# Designing a minibinder for a bacterial hemerythrin-like domain-containing protein

Target sequence: MHTEALQMLYDEHQVILQKVHRLRQLLQNEDLSTKQVALKQYITFFRTYGDAFHHQKEEDLLFSFLRLTQPGLLPIVEALEEHHEMFREYLSDIEDAVDESDWEKVRSLFEKYLSNLEDHISAEDDELFVSVEMVLSPVEKERLFFAFQDKDEELGSHLKLQYEQAEIA

Starting binder sequence: RLSDDDWDRLRRRASRAAEGNRSFLEFFENFRRRRLADGNDDESFDEVLDKLLFLGFFHARFHRRFLRR

Backbone model:
Amino acid sequence: MHTEALQMLYDEHQVILQKVHRLRQLLQNEDLSTKQVALKQYITFFRTYGDAFHHQKEEDLLFSFLRLTQPGLLPIVEALEEHHEMFREYLSDIEDAVDESDWEKVRSLFEKYLSNLEDHISAEDDELFVSVEMVLSPVEKERLFFAFQDKDEELGSHLKLQYEQAEIA
Amino acid sequence: RLSDDDWDRLRRRASRAAEGNRSFLEFFENFRRRRLADGNDDESFDEVLDKLLFLGFFHARFHRRFLRR
């Protein structure tokens, strides 16, 4: 099981994966030309909940701390941050494709985005976070948890909850 | 209470699991240093080995999945 800090990140991953599952169903089963509003709402969800709330905690707090205390993990941390930048670029390209009504491109890019996001999450859940539990002290993990909570409050805990509860058609 | 010989054996086993990755060797020495500084004597050789094998396999798998080429 996880400390409270890693449990928070795991719980956020579950919210993200639920939206990934719902979006895959939309991509497989629907005429995307009738779903522009829903597609934009998914892009917004991934940019705010997935990036601003979740990846920012990872980059600013977890990865920053690992850089200071675990120099041998630097290549791994850098690769995970490059993934986050790749995800930002995917979402920009997907939004452009939606605006151009290029629905085949939207489907192709979103499917690649979702596949890469799931691979990234599994590497964190199954491997990185397990490794962090093995190498950080209890005091370090406790400090990380409080920093995560402070970050969520700074960004808006109400807003985070609204995105968690949002239904996207 | 792990001897220097124990740590040499751990290094060889874990480095093999990591497929000789250089960043893993830096990681290993940091792991050893932090454990010695904490005075943690409660884990057996096998318990430490299990952790280091997991960490070594992690470095190797991550490299193949995401850093390959």
């Amino acid at each position: 099981m996880h400390t409270e800090a890693l449990q928070m990140l795991y719980d956020e991953h579950q919210v993200i994966l639920q939206k990934v599952h719902r979006l895959r169903q939309l991509l497989q089963n629907e005429d995307l030309s009738t779903k522009q509003v829903a597609l934009k709402q998914y892009i917004t969800f991934f940019r705010t909940y997935g990036d601003a709330f979740h990846h920012q905690k990872e980059e600013d707090l977890l990865f920053s701390f690992l850089r200071l205390t675990q120099p041998g993990l630097l290549p791994i941390v850098e690769a995970l941050e490059e993934h986050h930048e790749m995800f930002r670029e995917y979402l920009s390209d997907i939004e452009d494709a939606v605006d151009e009504s290029d629905w085949e491109k939207v489907r192709s890019l979103f499917e690649k985005y979702l596949s890469n996001l799931e691979d990234h999450i599994s590497a964190e859940d199954d491997e990185l976070f397990v490794s962090v539990e093995m190498v950080l002290s209890p005091v370090e993990k406790e400090r990380l948890f409080f920093a995560f909570q402070d970050k969520d409050e700074e960004l808006g805990s109400h807003l985070k909850l609204q995105y968690e509860q949002a239904e996207i058609a | 209470r792990l001897s220097d010989d124990d740590w040499d054996r751990l290094r060889r086993r874990a480095s093999r699991a990591a497929e000789g990755n250089r960043s893993f060797l830096e990681f290993f020495e940091n792991f050893r240093r932090r454990r010695l500084a904490d005075g943690n004597d409660d884990e057996s050789f096998d318990e430490v080995l299990d952790k280091l094998l997991f960490l070594g396999f992690f470095h190797a798998r991550f490299h193949r999945r995401f850093l390959r080429r």

All structures and binding changes here are computational predictions, not measurements.

## Contacts along the binder's second and third helices

Will the target be bound less tightly after N30S?

Result: Yes, far less tightly, by prediction. Asn30, on the binder's second helix, hydrogen-bonds to the target's Gln70 and Thr69 backbone and rests against Pro71. The variant has no reliable modelled placement, perhaps because serine is too short to reach these partners. The starting design remains the baseline.

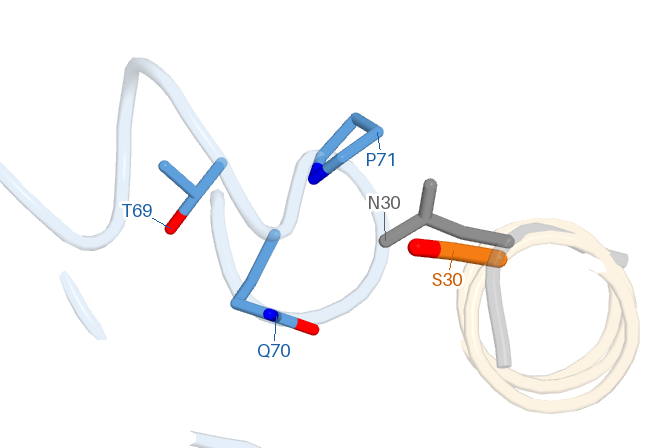
N30S beside the target's Thr69, Gln70 and Pro71, with the old side chain gray, the new one orange and target residues blue. Only one of the repeated predictions is pictured each time, with dashes for its possible hydrogen bonds; only those that persist from model to model count as bonds in the text.

Is the F54I variant a poorer binder than the baseline?

Result: Yes, it is predicted to be poorer. Phe54, on the third helix, covers the target's Val130 and Met134, while isoleucine reaches only Met134. The binder's Phe58 picks up Val130 but leaves Ile76, Leu128 and Ser131, so the smaller side chain seems to unsettle its neighbour. Phe54 stays.

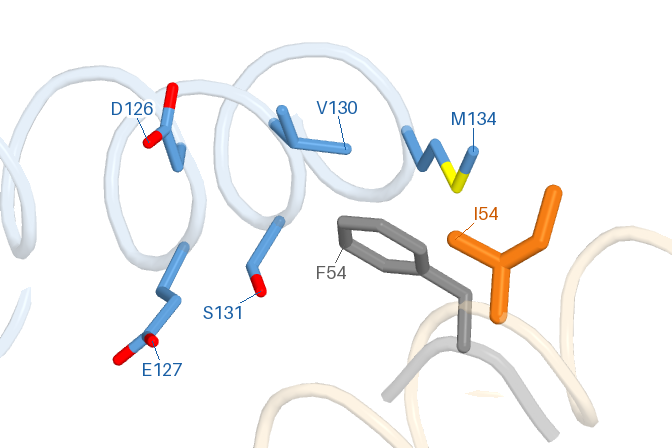
F54I near the target's Val130 and Met134.

Does R65A improve binding?

Result: No, predicted binding is much worse. Arg65, late in the third helix, hydrogen-bonds to the target's Ser122 and Asp119 backbone. Alanine can make neither side-chain bond, which may be why the variant finds no dependable docking position. Arg65 stays.

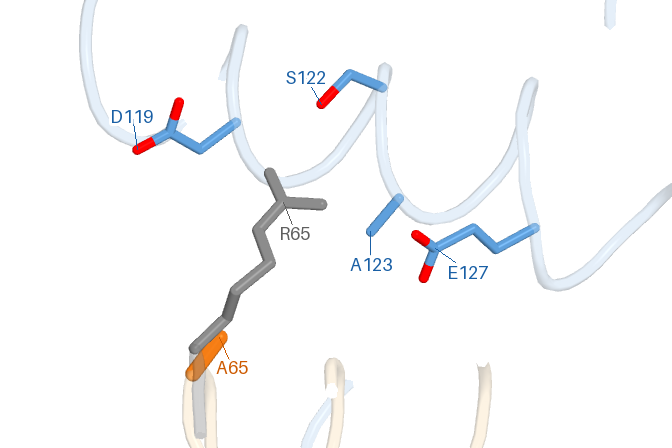
R65A, overlaid on the baseline's pose, near the target's Asp119 and Ser122.

Would the binder bind better or worse after F66W?

Result: Much worse, the model suggests. The binder's Phe66 lies against the target's His83 and Ala123. With tryptophan the complex cannot be placed reliably, possibly because the double ring is too bulky here. The substitution is dropped.

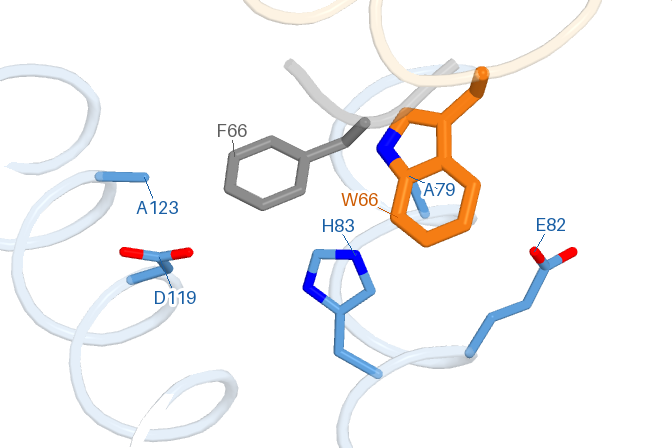
F66W, overlaid on the baseline's pose, near the target's His83 and Ala123.

Would F27H strengthen the binder's grip?

Result: No, the predicted grip weakens sharply. Phe27, on the second helix, meets the target's Gly72, Leu73 and Val135. Histidine is smaller and more polar, probably a poor match for this greasy patch, and no trustworthy arrangement emerges. Phe27 stays.

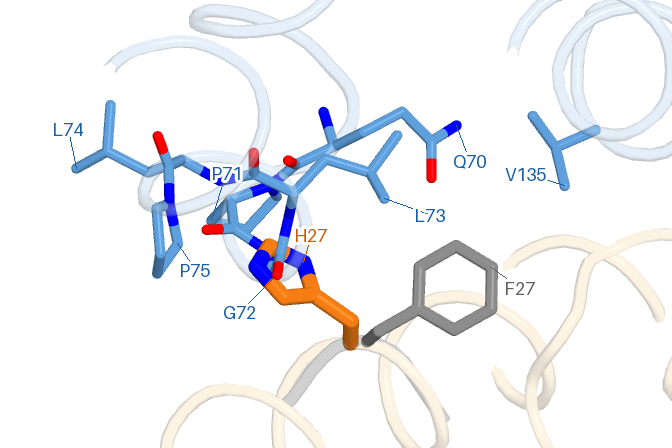
F27H, overlaid on the baseline's pose, near the target's Gly72, Leu73 and Val135.

## The surface around the target's Gly72

Will the target be bound less tightly after E26I?

Result: No, it is predicted to be bound more tightly. Both glutamate and isoleucine at this second-helix position touch the target's Pro71 and Gly72. Neither partner offers a countercharge, so a hydrocarbon side chain plausibly suits them better. The binder's Leu67 also gains contact with the target's Pro75. E26I joins the baseline.

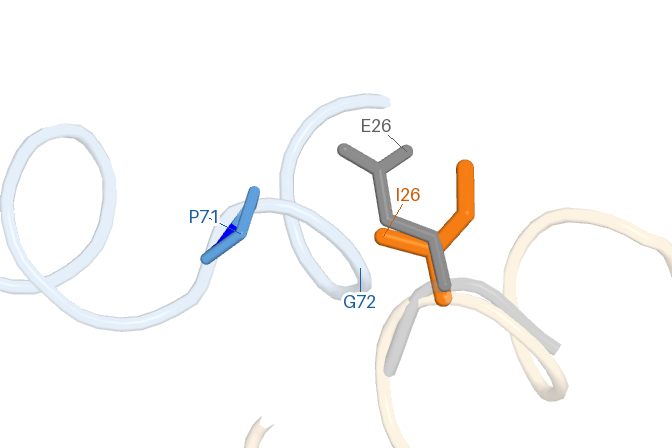
E26I against the target's Pro71 and Gly72.

Is the H59F variant a poorer binder than the baseline?

Result: No, it is a better binder in the model. His59, on the third helix, touches only the target's Ile76, whereas phenylalanine also reaches Gly72 and Leu73. Fuller nonpolar coverage probably explains the gain, even though the binder's Leu67 lets go of Pro75. The baseline now carries E26I+H59F.

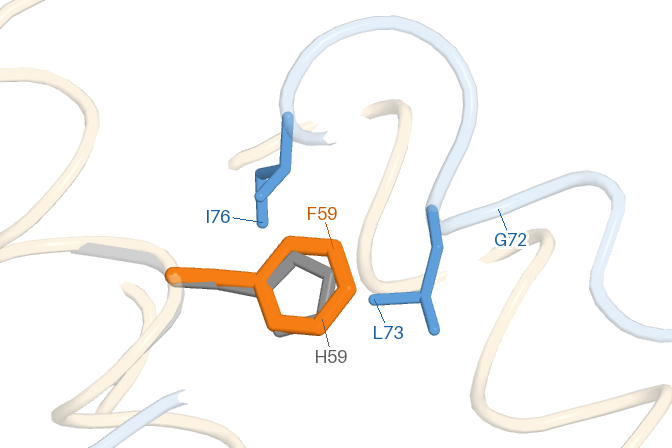
H59F beside the target's Gly72, Leu73 and Ile76.

## The third helix and its neighbour

Does F66Y improve binding?

Result: No, it makes predicted binding worse. In this baseline, Phe66 touches the target's His83, Asp119 and Ala123. Tyrosine loses Asp119, and the binder's Arg65 loses its hydrogen bonds to Asp119 and Ser122, although Leu67 regains the target's Pro75. As with tryptophan, enlarging this side chain seems to disturb the fit. Phe66 stays.

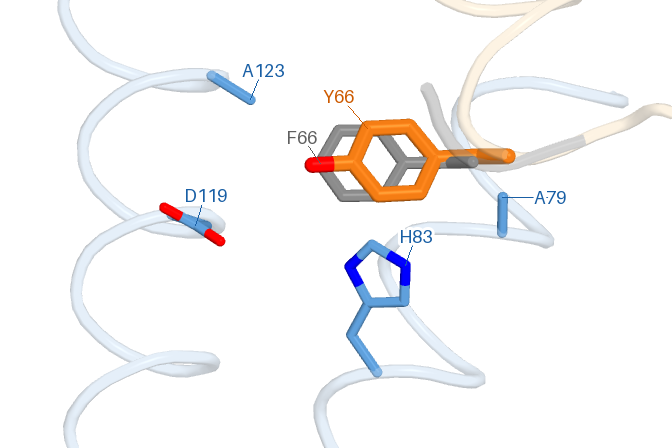
F66Y near the target's His83, Asp119 and Ala123.

Would the binder bind better or worse after L55I?

Result: Better, by prediction. Leucine and isoleucine at this third-helix position both touch the target's Ser131 and Met134, and the binder's Phe27 loses contact with the target's Leu73. These contacts do not explain the gain, though isoleucine's branching may fit more snugly. The baseline becomes E26I+H59F+L55I.

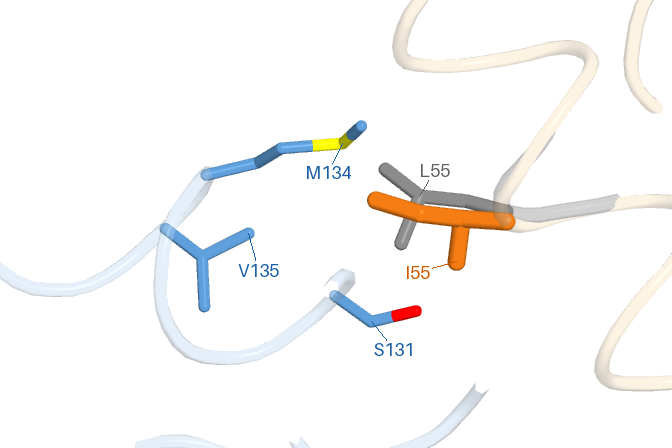
L55I beside the target's Ser131, Met134 and Val135.

Would N30A strengthen the binder's grip?

Result: No, it weakens the modelled grip. Alanine gives up Asn30's hydrogen bonds to the target's Thr69 and Gln70 and its contact with Pro71, forming nothing lasting in their place. A methyl group is probably too short to engage this site. Asn30 stays.

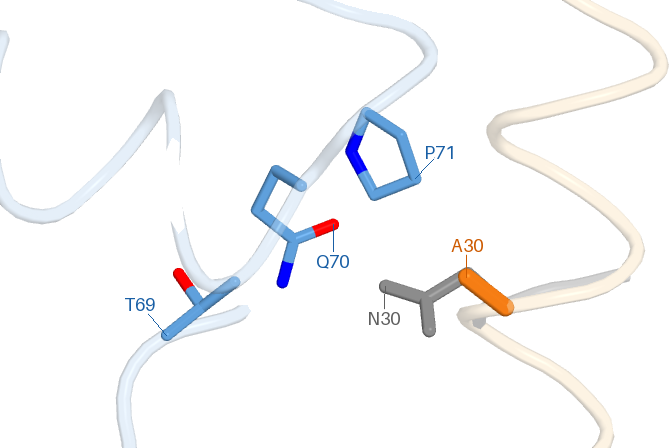
N30A near the target's Thr69, Gln70 and Pro71.

## Polar contacts at the target's Asp119, Ser122 and Glu127

Will the target be bound less tightly after R65Q?

Result: Yes, looser binding is expected. Glutamine only grazes the target's Asp119, losing Arg65's hydrogen bonds to that residue's backbone and to Ser122. Polarity alone seems insufficient, and arginine's reach or charge may be what counts. Arg65 stays.

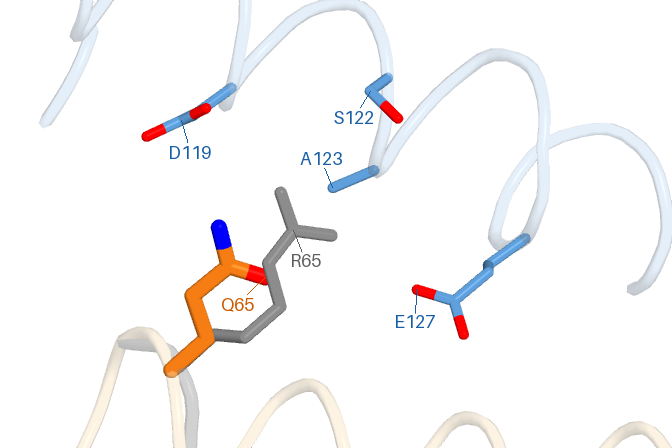
R65Q near the target's Asp119 and Ser122.

Is the R61N variant a poorer binder than the baseline?

Result: No, the two are predicted to be about equivalent. Arg61, on the third helix, forms a salt bridge with the target's Glu127, and asparagine hydrogen-bonds to the same residue. A neutral donor apparently serves about as well as a charge. With no clear gain, Arg61 stays.

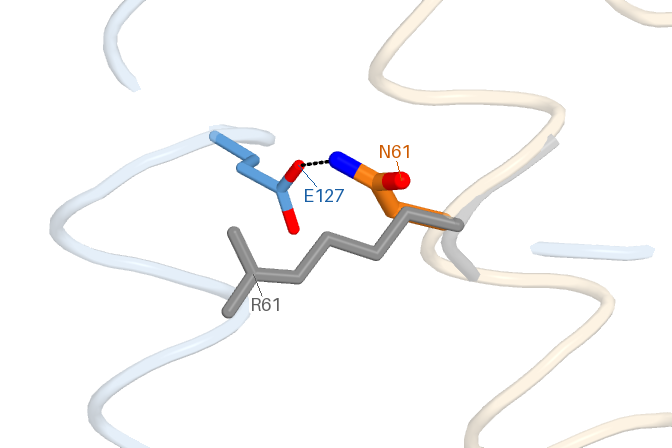
R61N beside the target's Glu127.

## The second helix's face

Does N30P improve binding?

Result: No, computed binding is far worse. Proline loses Asn30's hydrogen bonds to the target's Thr69 and Gln70 and only brushes Pro71. Lacking a backbone NH, it may also distort the helix. A new hydrogen bond from the binder's Arg35 to the target's Met134 backbone does not compensate, and Asn30 stays.

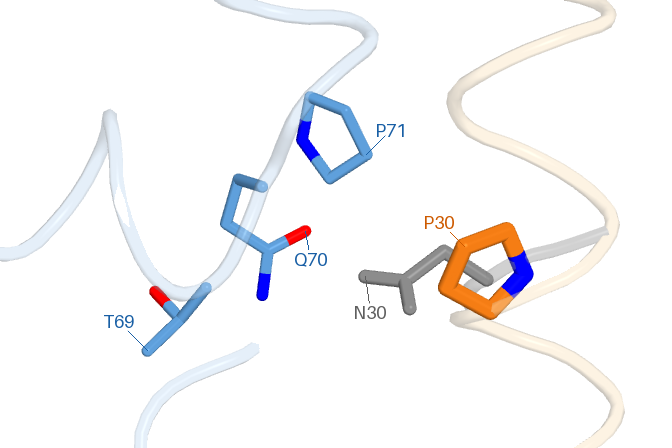
N30P near the target's Thr69, Gln70 and Pro71.

Would the current baseline bind better or worse after F27H?

Result: Much worse, according to the model. The binder's Phe27 now touches only the target's Val135, yet histidine again leaves the complex without a dependable arrangement. The ring may matter beyond its direct contact, perhaps by supporting neighbouring binder side chains. Phe27 stays.

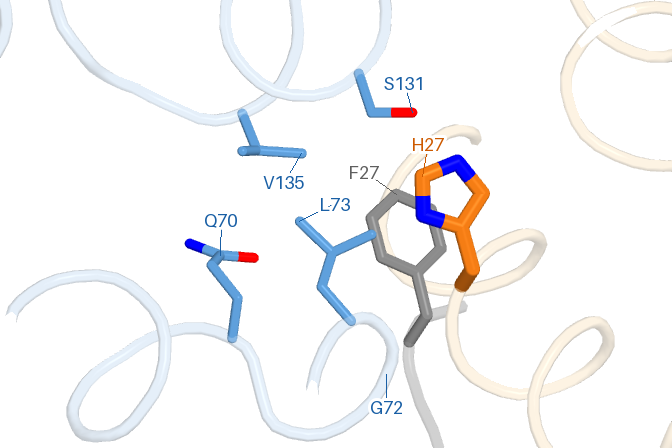
F27H near the target's Leu73 and Val135.

## Packing around the target's Ser131

Would F58W strengthen the binder's grip?

Result: No, the predicted grip is weaker. Phe58, midway along the third helix, sits against the target's Ile76, Glu127, Leu128 and Ser131. Tryptophan keeps these and adds Leu73, which the binder's Phe27 also regains, while Phe54 loses the target's Glu127. The added contacts do not explain the decline, but the larger ring may crowd the site. Phe58 stays.

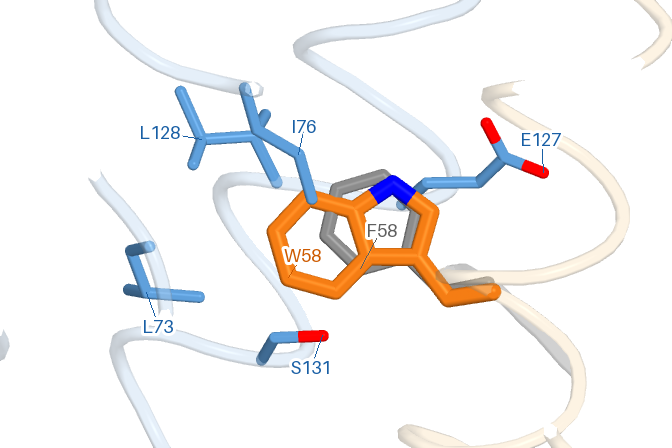
F58W among the target's Leu73, Ile76, Glu127, Leu128 and Ser131.

Will the target be bound less tightly after I55A?

Result: Yes, much less tightly in the model. Ile55 rests against the target's Ser131 and Met134, whereas alanine only skims Ser131. The binder's Phe31 also loses the target's Val135, though Phe27 regains Leu73. Removing this much hydrophobic bulk probably leaves a gap. Ile55 stays.

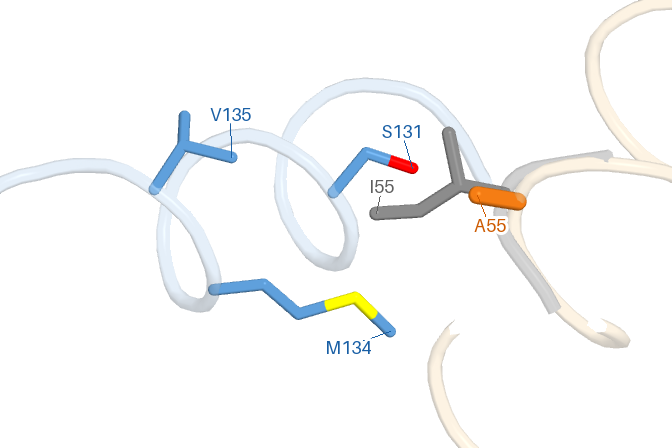
I55A near the target's Ser131, Met134 and Val135.

## The edge at the target's Thr69 and Gln70

Is the N30E variant a poorer binder than the baseline?

Result: No, it is predicted to be roughly equivalent. Glutamate makes only faint contact with the target's Thr69 and Gln70, without Asn30's hydrogen bonds or its contact with Pro71. The contacts do not explain this tolerance, which suggests those bonds are not indispensable. Asn30 is kept.

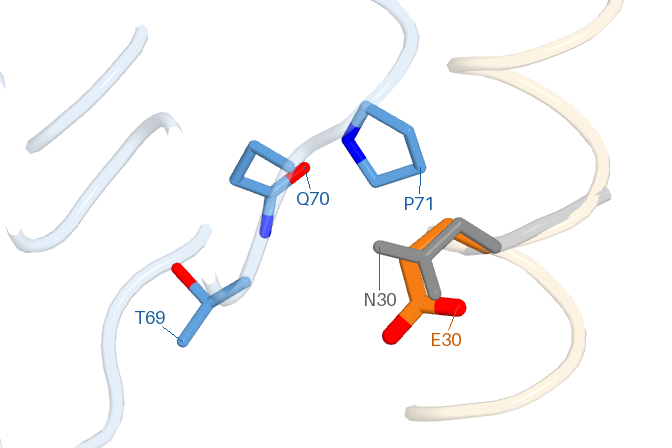
N30E near the target's Thr69, Gln70 and Pro71.

## What this target wants from a binder

The best design carries E26I+H59F+L55I. It is predicted to bind far better than the starting design, with a confidently modelled interface.

Final binder sequence: RLSDDDWDRLRRRASRAAEGNRSFLIFFENFRRRRLADGNDDESFDEVLDKLLFIGFFFARFHRRFLRR

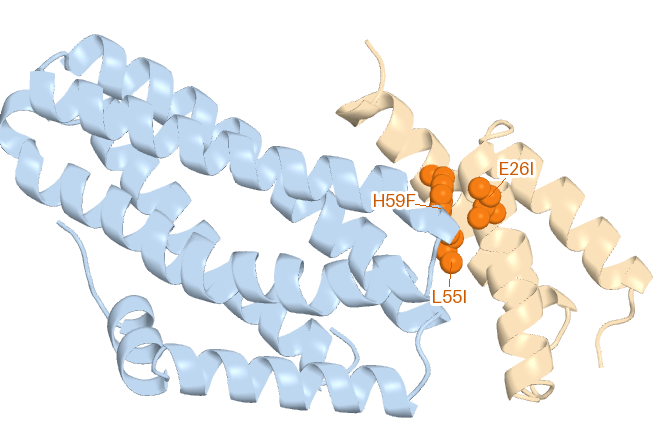
The whole final complex, with the target pale blue, the binder pale orange and the side chains changed from the start as orange spheres.

The predictions favor a well-fitted hydrophobic face across the binder's second and third helices. They prefer isoleucine at position 26 against the target's Pro71 and Gly72, phenylalanine at 59 over Gly72, Leu73 and Ile76, and isoleucine at 55 against Ser131 and Met134. Phenylalanine beats each alternative tried at binder positions 27, 54, 58 and 66.

Among polar contacts, the predictions favor the binder's Arg65, bonded to the target's Asp119 backbone and Ser122. Binder position 61 accepts arginine or asparagine opposite the target's Glu127, and position 30 accepts asparagine or glutamate near Thr69 and Gln70. The binder's Phe31 and Phe62 add packing, and its Arg34 forms a salt bridge with the target's Glu140, but no variant tests these.

The predictions argue against larger rings at 58 and 66, histidine at 27, smaller side chains at 54, 55 and 65, and serine, alanine or proline at 30. Overall, they favor nonpolar side chains that fill the available space without crowding their neighbours.